Target, the flagellar secretion chaperone FliS from Gammaproteobacteria: MYQSGASQYQKVNVTSEVLDADPHRLIQLLMEAALTRMAQAKGAIQRKDMQEKASLLGRVNEIIQTLKSSLDHTQGGELAGNLDRLYDYMIRRILEASGQNSTDMIDEVMGLMLEVKTGWDGIRQEYLESVHGTRPETDESASGRLSSSVSA

Starting binder, 65 residues: MPDFKDLETPEERKKYAKFFAELAGKDDDEEEKRKARKEFLKAVKLDLTEKEYRKAARLILGEDD

The predicted pose of the binder on its target:
Amino acid sequence: MYQSGASQYQKVNVTSEVLDADPHRLIQLLMEAALTRMAQAKGAIQRKDMQEKASLLGRVNEIIQTLKSSLDHTQGGELAGNLDRLYDYMIRRILEASGQNSTDMIDEVMGLMLEVKTGWDGIRQEYLESVHGTRPETDESASGRLSSSVSA
Amino acid sequence: MPDFKDLETPEERKKYAKFFAELAGKDDDEEEKRKARKEFLKAVKLDLTEKEYRKAARLILGEDD
Repeated sequence: MYQSGASQYQKVNVTSEVLDADPHRLIQLLMEAALTRMAQAKGAIQRKDMQEKASLLGRVNEIIQTLKSSLDHTQGGELAGNLDRLYDYMIRRILEASGQNSTDMIDEVMGLMLEVKTGWDGIRQEYLESVHGTRPETDESASGRLSSSVSA
Repeated sequence: MPDFKDLETPEERKKYAKFFAELAGKDDDEEEKRKARKEFLKAVKLDLTEKEYRKAARLILGEDD
């Protein structure tokens, strides 16, 4: 059956936005989704909706596990290892928050995630340079190209 | 880059998380921050496979459509 209704149009639009996301933007969206789910889980705890709380916090941990799995320990060295441990703590803390119905523990994890996200947002320029040019550390040695005007 | 081996205390976790947030701002140690930003970028896989991309998209979009 051919699908051309408004529902199909909206699904294609949302999928397009995610598929158009570069890898940096995709990580931003993952962090945003986790933060949104944590805020919703606090509301579910307050309403005593334990099924919704469990579902939301389960999704949060799936997202954090995905962020953890996206780490490159070979290239990222100690920084990747430290971030891996921070994500592990977040996962454990979310499980603890769910078991104790503690919005304070959710707030703690949201704060940690927000700090990491702020840093990730701040390196967007480094990402764009790495995609559009050579590695930024080594290529900006000279303007010798100006004196010859030789195309390479 | 902060040397937080275990991240066992709340202060260590907050300090390390704040390190990432400070990468977004200007600082007297701009060269060190620039190097740390490059290391942060290296710490995450940028060449995502289609499987990895699809998994992330599913989680972002809610999966439950």

The site spans several target helices. Binder helix 1 lies along target Leu79, Asn82 and Glu115, helix 2 against Trp120 and Ile123, and helix 3 against Val18, Leu26 and Leu30. All structures and binding outcomes here are computed predictions, with no experimental measurement behind them. Each variant mutates the template, the best binder so far, and is compared with it.

## Variant 1: F40Y, K42S

In binder helix 2, Phe40 rests against target Leu83, Gly119, Trp120 and Ile123, while Lys42 touches Gln75. In simulations, the variant is predicted to bind about as favorably as the template, which is retained.

Tyr40 keeps those contacts, adds target Leu79 and hydrogen-bonds to the backbone of Val116. Ser42 still meets Gln75. Preserved packing probably explains the tie.

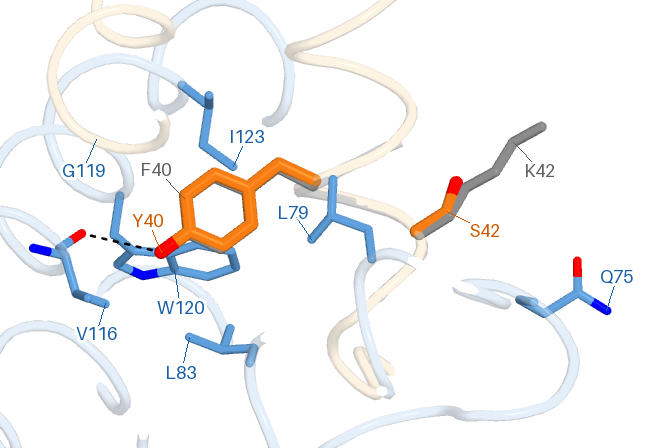
F40Y and K42S near target Gln75, Val116 and Trp120, with old side chains gray, new ones orange and target residues blue. Throughout, dashed lines are the polar contacts of just the one model drawn; the discussion ignores those that don't recur across predictions.

## Variant 2: K14E, L59A

Binder Lys14, in helix 1, grazes target Leu112. Leu59, in helix 3, lies against target Leu30, Glu62, Ile63 and Thr66. The predicted verdict is unfavorable, and both mutations are dropped.

Glu14 is as peripheral as the lysine, but Ala59 reaches only Ile63. Lost nonpolar packing is the likelier cause, though the charge reversal may contribute.

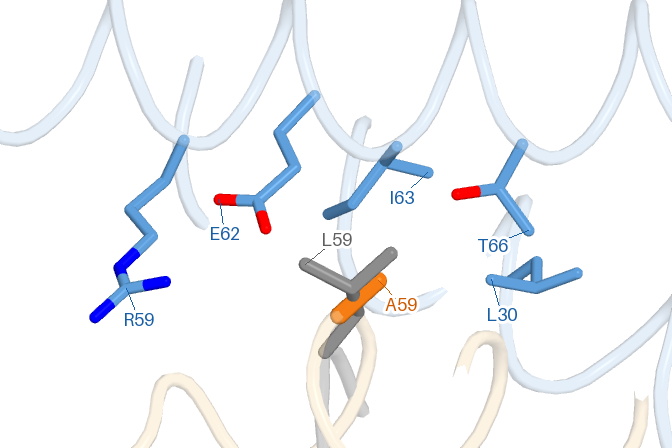
L59A beside target Leu30, Glu62, Ile63 and Thr66.

## Variant 3: L7N, A43N, V44Y, K45R

Binder Leu7, in the opening loop, touches target Arg85. At the end of helix 2 and just beyond, Ala43 meets target Ala80, Val44 meets Ile27 and Trp120, and Lys45 lies along Ser70 to Asp72. Ala43 and Lys45 also form backbone hydrogen bonds with target Asp72 and Ser70, respectively. This sequence is predicted to bind far more loosely and is discarded.

No reliable pose emerges. Larger side chains may crowd this closely fitted turn, but no single mutation can be blamed.

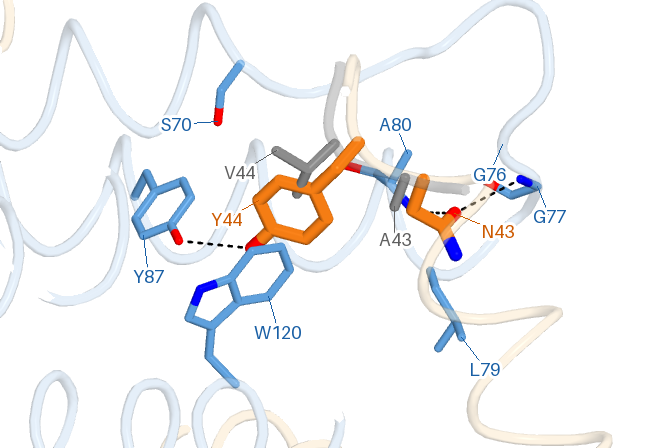
A43N and V44Y near target Ser70, Ala80 and Trp120.

## Variant 4: A17E, K18V, L46E, L61F

In binder helix 1, Ala17 contacts target Leu112 and Glu115, and Lys18 brushes Glu115. Loop residue Leu46 sits against target Pro23 and Tyr127, and Leu61 in helix 3 touches Val14. With these mutations, the modelled complex seems more loosely bound, so the template stands.

Phe61 keeps its contact, but binder Val18 has no stable partner and both glutamates hardly reach the target. Replacing nonpolar packing with charges plausibly costs the most.

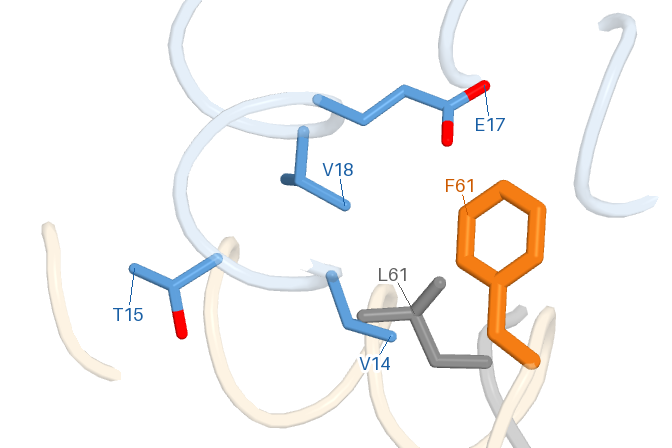
L61F near target Val14, Thr15 and Val18.

## Variant 5: K42R, L48K

Binder Lys42 touches target Gln75, and loop residue Leu48 touches Pro23. With both mutations in place, the binder is predicted to roughly match the template, and neither is kept.

Arg42 still meets Gln75, while Lys48 contacts target Leu26 and hydrogen-bonds to Ser70, perhaps an even trade. Position 42 seems permissive among polar side chains.

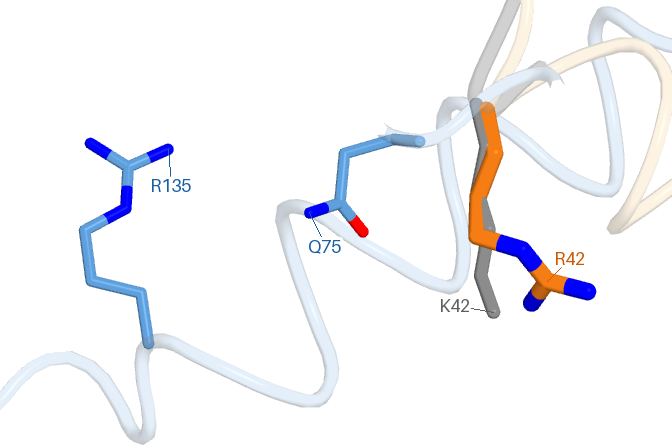
K42R near target Gln75 and Arg135.

## Variant 6: K18L, L46D

Binder Lys18 skims target Glu115, and Leu46 contacts Pro23 and Tyr127. Predicted binding falls sharply, and the template is unchanged.

The binder has no dependable placement. As in variant 4, position 18 loses its positive charge and position 46 becomes acidic. A carboxylate should suit proline and tyrosine rings poorly, but these two effects cannot be separated.

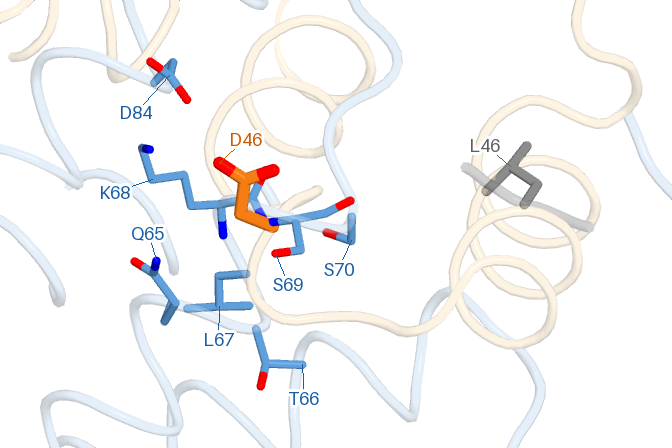
L46D, with the variant overlaid on the template's pose, near target Thr66, Ser69 and Ser70.

## Variant 7: A17L, L41F

Binder Ala17 meets target Leu112 and Glu115, while Leu41 in helix 2 meets Ile123, Glu126 and Tyr127. In simulations, the variant is predicted to bind less favorably than the template and is set aside.

Phe41 exchanges Glu126 for target Ser130. Leu17 makes no lasting contact, and binder Ala21 loses its backbone hydrogen bond to Glu115. The added bulk may shift helix 1.

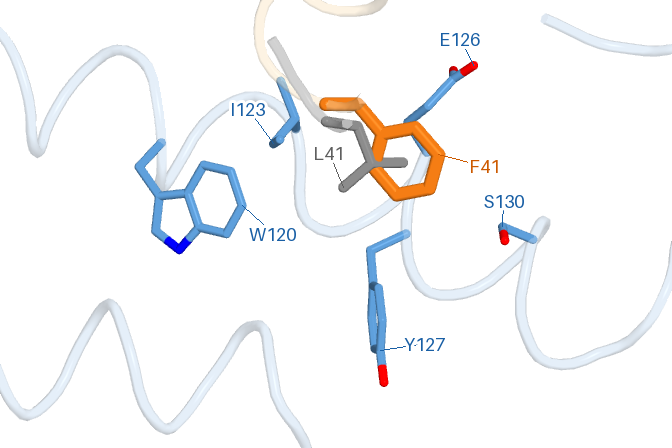
L41F beside target Ile123, Glu126, Tyr127 and Ser130.

## Variant 8: R13I, F40L, A57V, I60T

Binder Arg13, in helix 1, hydrogen-bonds to target Tyr89 and forms a salt bridge with Glu108. Phe40 sits by target Trp120 and Ile123. In helix 3, Ala57 touches target Val18, and Ile60 touches Val18, Leu26, Leu29 and Leu30. The computed verdict is neutral, so the template remains.

Ile13 lies against target Leu86, Tyr89 and Leu112. Val57 keeps Val18, while Leu40 and Thr60 each reach fewer residues. New nonpolar packing at position 13 may offset the losses.

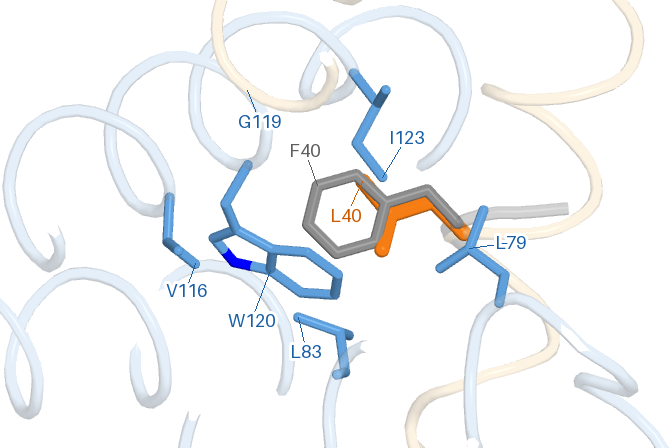
F40L near target Leu79, Trp120 and Ile123.

## Variant 9: D6H, A21V, R37F, L46M

Binder loop residue Asp6 has no stable partner. Ala21, in helix 1, contacts target Thr118 and Glu115, sharing a backbone hydrogen bond with the latter. Arg37, in helix 2, touches target Ile123 and pairs with Glu126, and Leu46 meets Pro23 and Tyr127. This sequence is expected to bind more loosely and is not kept.

His6 stays unengaged, and Met46 adds target Trp120. Val21 and Phe37 keep their packing but lose the hydrogen bond and salt bridge, respectively. The missing charge pair is a plausible cause.

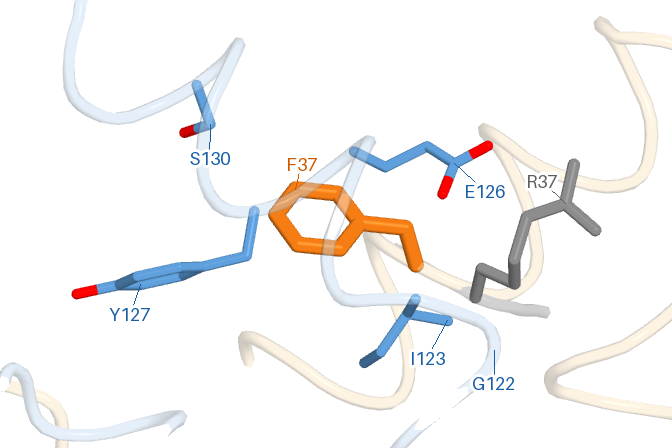
R37F beside target Ile123 and Glu126.

## Variant 10: A17K, A21I

Binder Ala17 and Ala21 both touch target Glu115, and also Leu112 and Thr118, respectively. With these mutations, the modelled complex seems just as tightly bound, and the template stays.

Lys17 contacts Glu115, Ile21 only skims it, and binder Glu8 gains a salt bridge with target Arg92. Position 17 can evidently hold a long side chain, perhaps because lysine suits the neighboring acid.

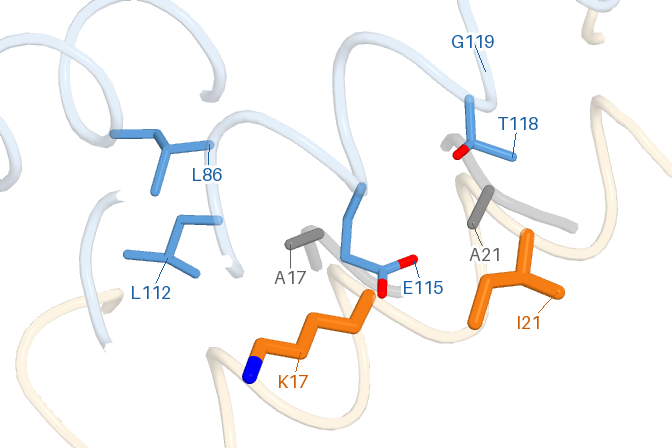
A17K and A21I near target Leu112, Glu115 and Thr118.

## Variant 11: Y16M, F20I

In binder helix 1, Tyr16 touches target Asn82, and Phe20 contacts Leu79, Leu83 and Val116. With both mutations in place, the binder is predicted to outbind the template, and it becomes the new template.

Met16 keeps Asn82 and takes over Leu83, while Ile20 holds Leu79 and Val116. The slimmer pair may fit this nonpolar surface better than two rings. The gain comes despite binder Arg13 losing its hydrogen bond and salt bridge, and Ala21 its backbone bond.

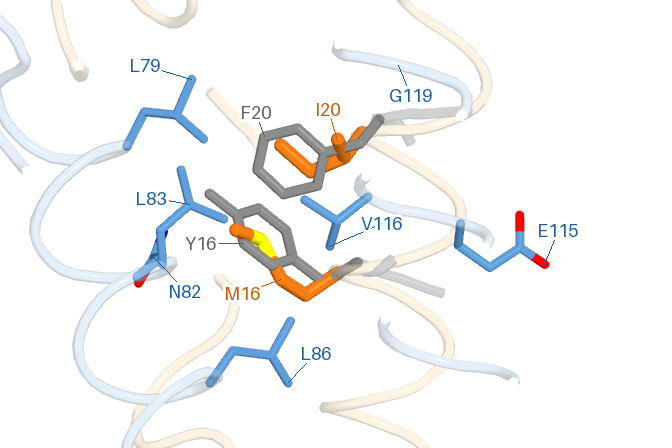
Y16M and F20I near target Leu79, Asn82, Leu83 and Val116.

## Variant 12: M16Q, E39Y, A43D, L59F

Binder Met16 contacts target Asn82 and Leu83. Glu39, in helix 2, touches target Gly76 and Leu79 and hydrogen-bonds to the Glu78 backbone. Ala43 sits by target Asp72 and Ala80, and Leu59 by Glu62, Ile63 and Thr66. Predicted binding drops steeply, and the variant is discarded.

No trustworthy pose is found. Asp43 would bring a negative charge close to Asp72, and variant 3 also puts a larger polar residue here. That suggests a tight spot, although any of the four mutations could contribute.

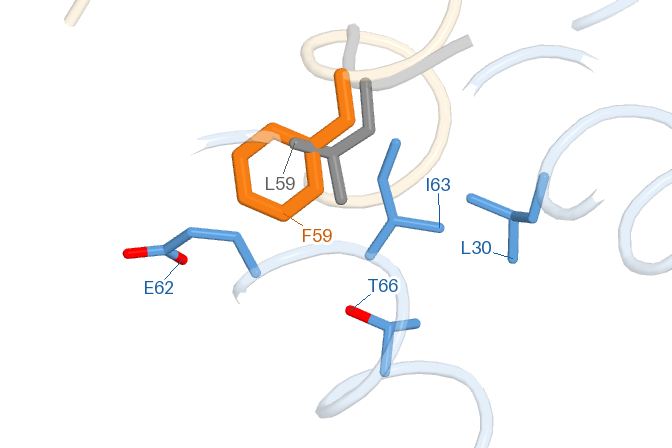
L59F near target Leu30, Glu62, Ile63 and Thr66.

## Variant 13: K18R, G25T, R34K, A56M

Binder Lys18 brushes target Glu115, while Gly25 in a loop and Arg34 in helix 2 have no lasting contacts. Ala56, in helix 3, touches target Leu26 and Leu30. In simulations, the variant is predicted to bind more favorably than the template and replaces it.

Met56 keeps both leucines and extends to target Ile27 and Thr66, while the other three positions remain peripheral. Methionine filling nonpolar space is the likeliest explanation, though it is not tested alone.

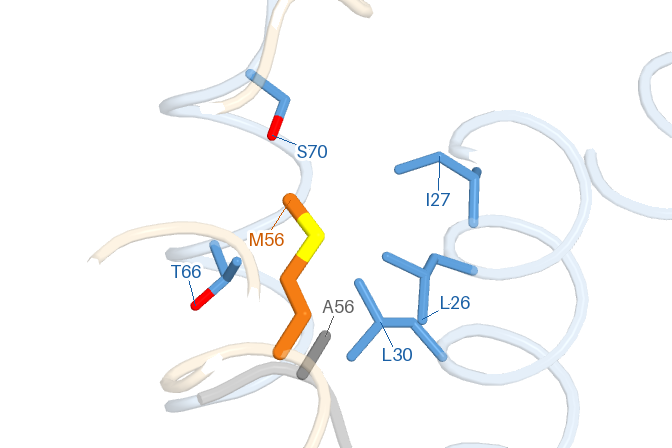
A56M among target Leu26, Ile27, Leu30 and Thr66.

## Variant 14: E8D, A24P

Both binder positions lie in loops. Glu8 has no stable partner, and Ala24 touches target Thr118. The predicted verdict is unfavorable, so the template is retained.

Asp8 remains unengaged, Pro24 moves onto target Gly119 and Gly122, and binder Met1 loses target Glu78. These contacts do not clearly explain the decline.

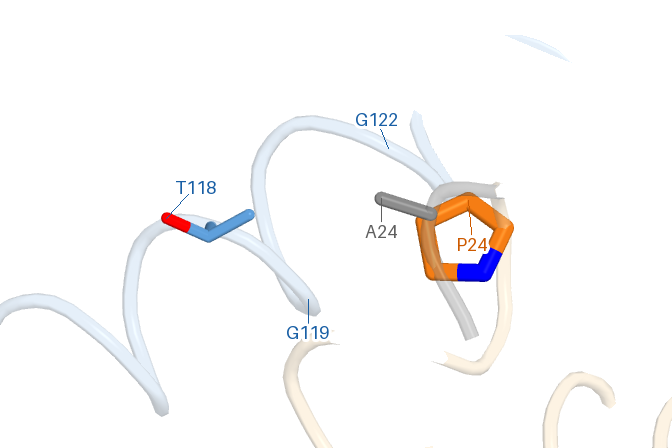
A24P near target Thr118, Gly119 and Gly122.

## Variant 15: A24P, A36L

Binder Ala24 touches target Thr118, and Ala36 in helix 2 grazes Leu79. This sequence is predicted to bind more tightly and becomes the template.

Pro24 again rests on target Gly119 and Gly122, whose lack of side chains leaves room for its ring. Leu36 still only grazes Leu79. Since variant 14 shares the proline, the difference lies with A36L or the absence of E8D. Leucine might stabilize the binder itself, but the contacts leave this open.

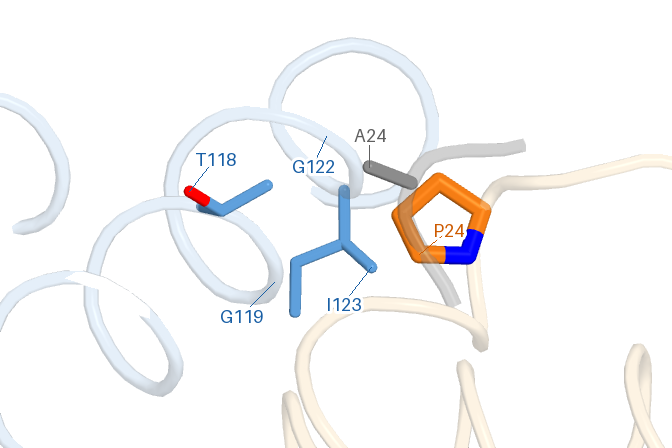
A24P near target Gly119, Gly122 and Ile123.

## Variant 16: M16Y, I20F, A21G, P24A

Binder Met16 contacts target Asn82 and Leu83, Ile20 meets Leu79 and Val116, Ala21 meets Glu115 and Thr118, and Pro24 covers Gly119 and Gly122. With these mutations, the modelled complex seems more loosely bound, and none is kept.

Tyr16 hydrogen-bonds to Asn82 and reaches target Leu86, Phe20 trades Val116 for Leu83, and Ala24 returns to Thr118. Gly21 regains the backbone bond to Glu115 but loses its packing. Added hydrogen bonds apparently cannot make up for a poorer fit, and glycine may also loosen the helix.

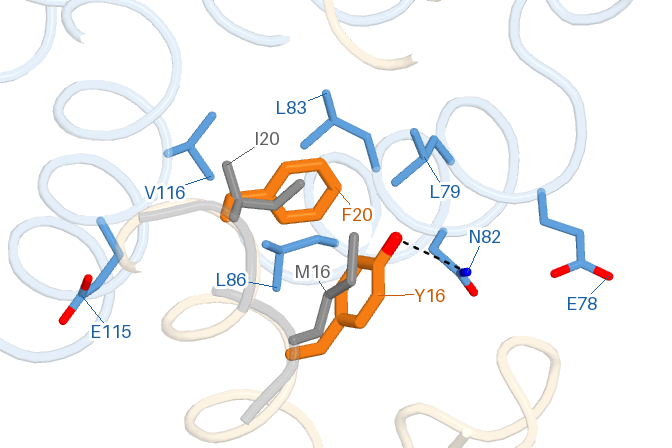
M16Y and I20F near target Leu79, Asn82, Leu83 and Val116.

## What the target asks of a binder

The best design is variant 15, predicted to bind far better than the start. It carries Y16M, K18R, F20I, A24P, G25T, R34K, A36L and A56M.

Final binder: MPDFKDLETPEERKKMARFIAELPTKDDDEEEKKKLRKEFLKAVKLDLTEKEYRKMARLILGEDD

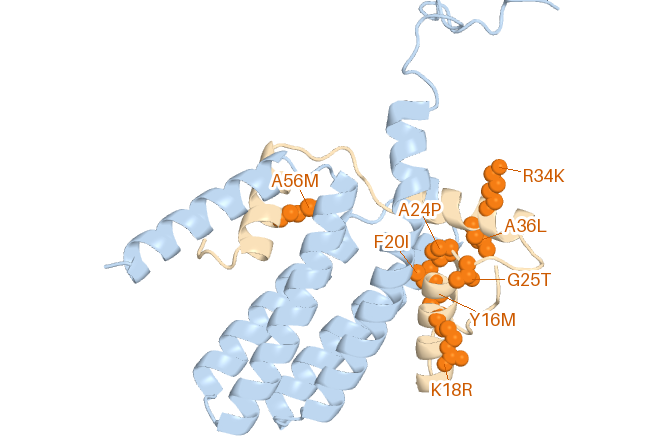
The final complex, with the target pale blue, the binder pale orange and mutated side chains as orange spheres.

The predictions favor well-fitted nonpolar side chains on all three binder helices. In helix 1, Met16 and Ile20 together suit target Leu79, Leu83 and Val116 better than aromatic rings. In helix 2, Phe40 and Leu41 cover target Trp120 and Ile123, with tyrosine or leucine apparently tolerated at 40. In helix 3, Met56, Leu59 and Ile60 cover the surface around target Leu26, Leu30 and Ile63.

They also favor keeping binder Arg37 opposite target Glu126, a positive charge at 18, and the Ala43–Val44–Lys45 turn with its backbone bonds to target Asp72 and Ser70. Position 42 accepts varied polar residues, while the value of Pro24 depends on the accompanying mutations.

Weaker predicted binding accompanies acids at binder position 46, larger polar residues at 43, glutamate or leucine at 17, and alanine or phenylalanine at 59. Every variant changes several residues, so these preferences remain inferences from combinations.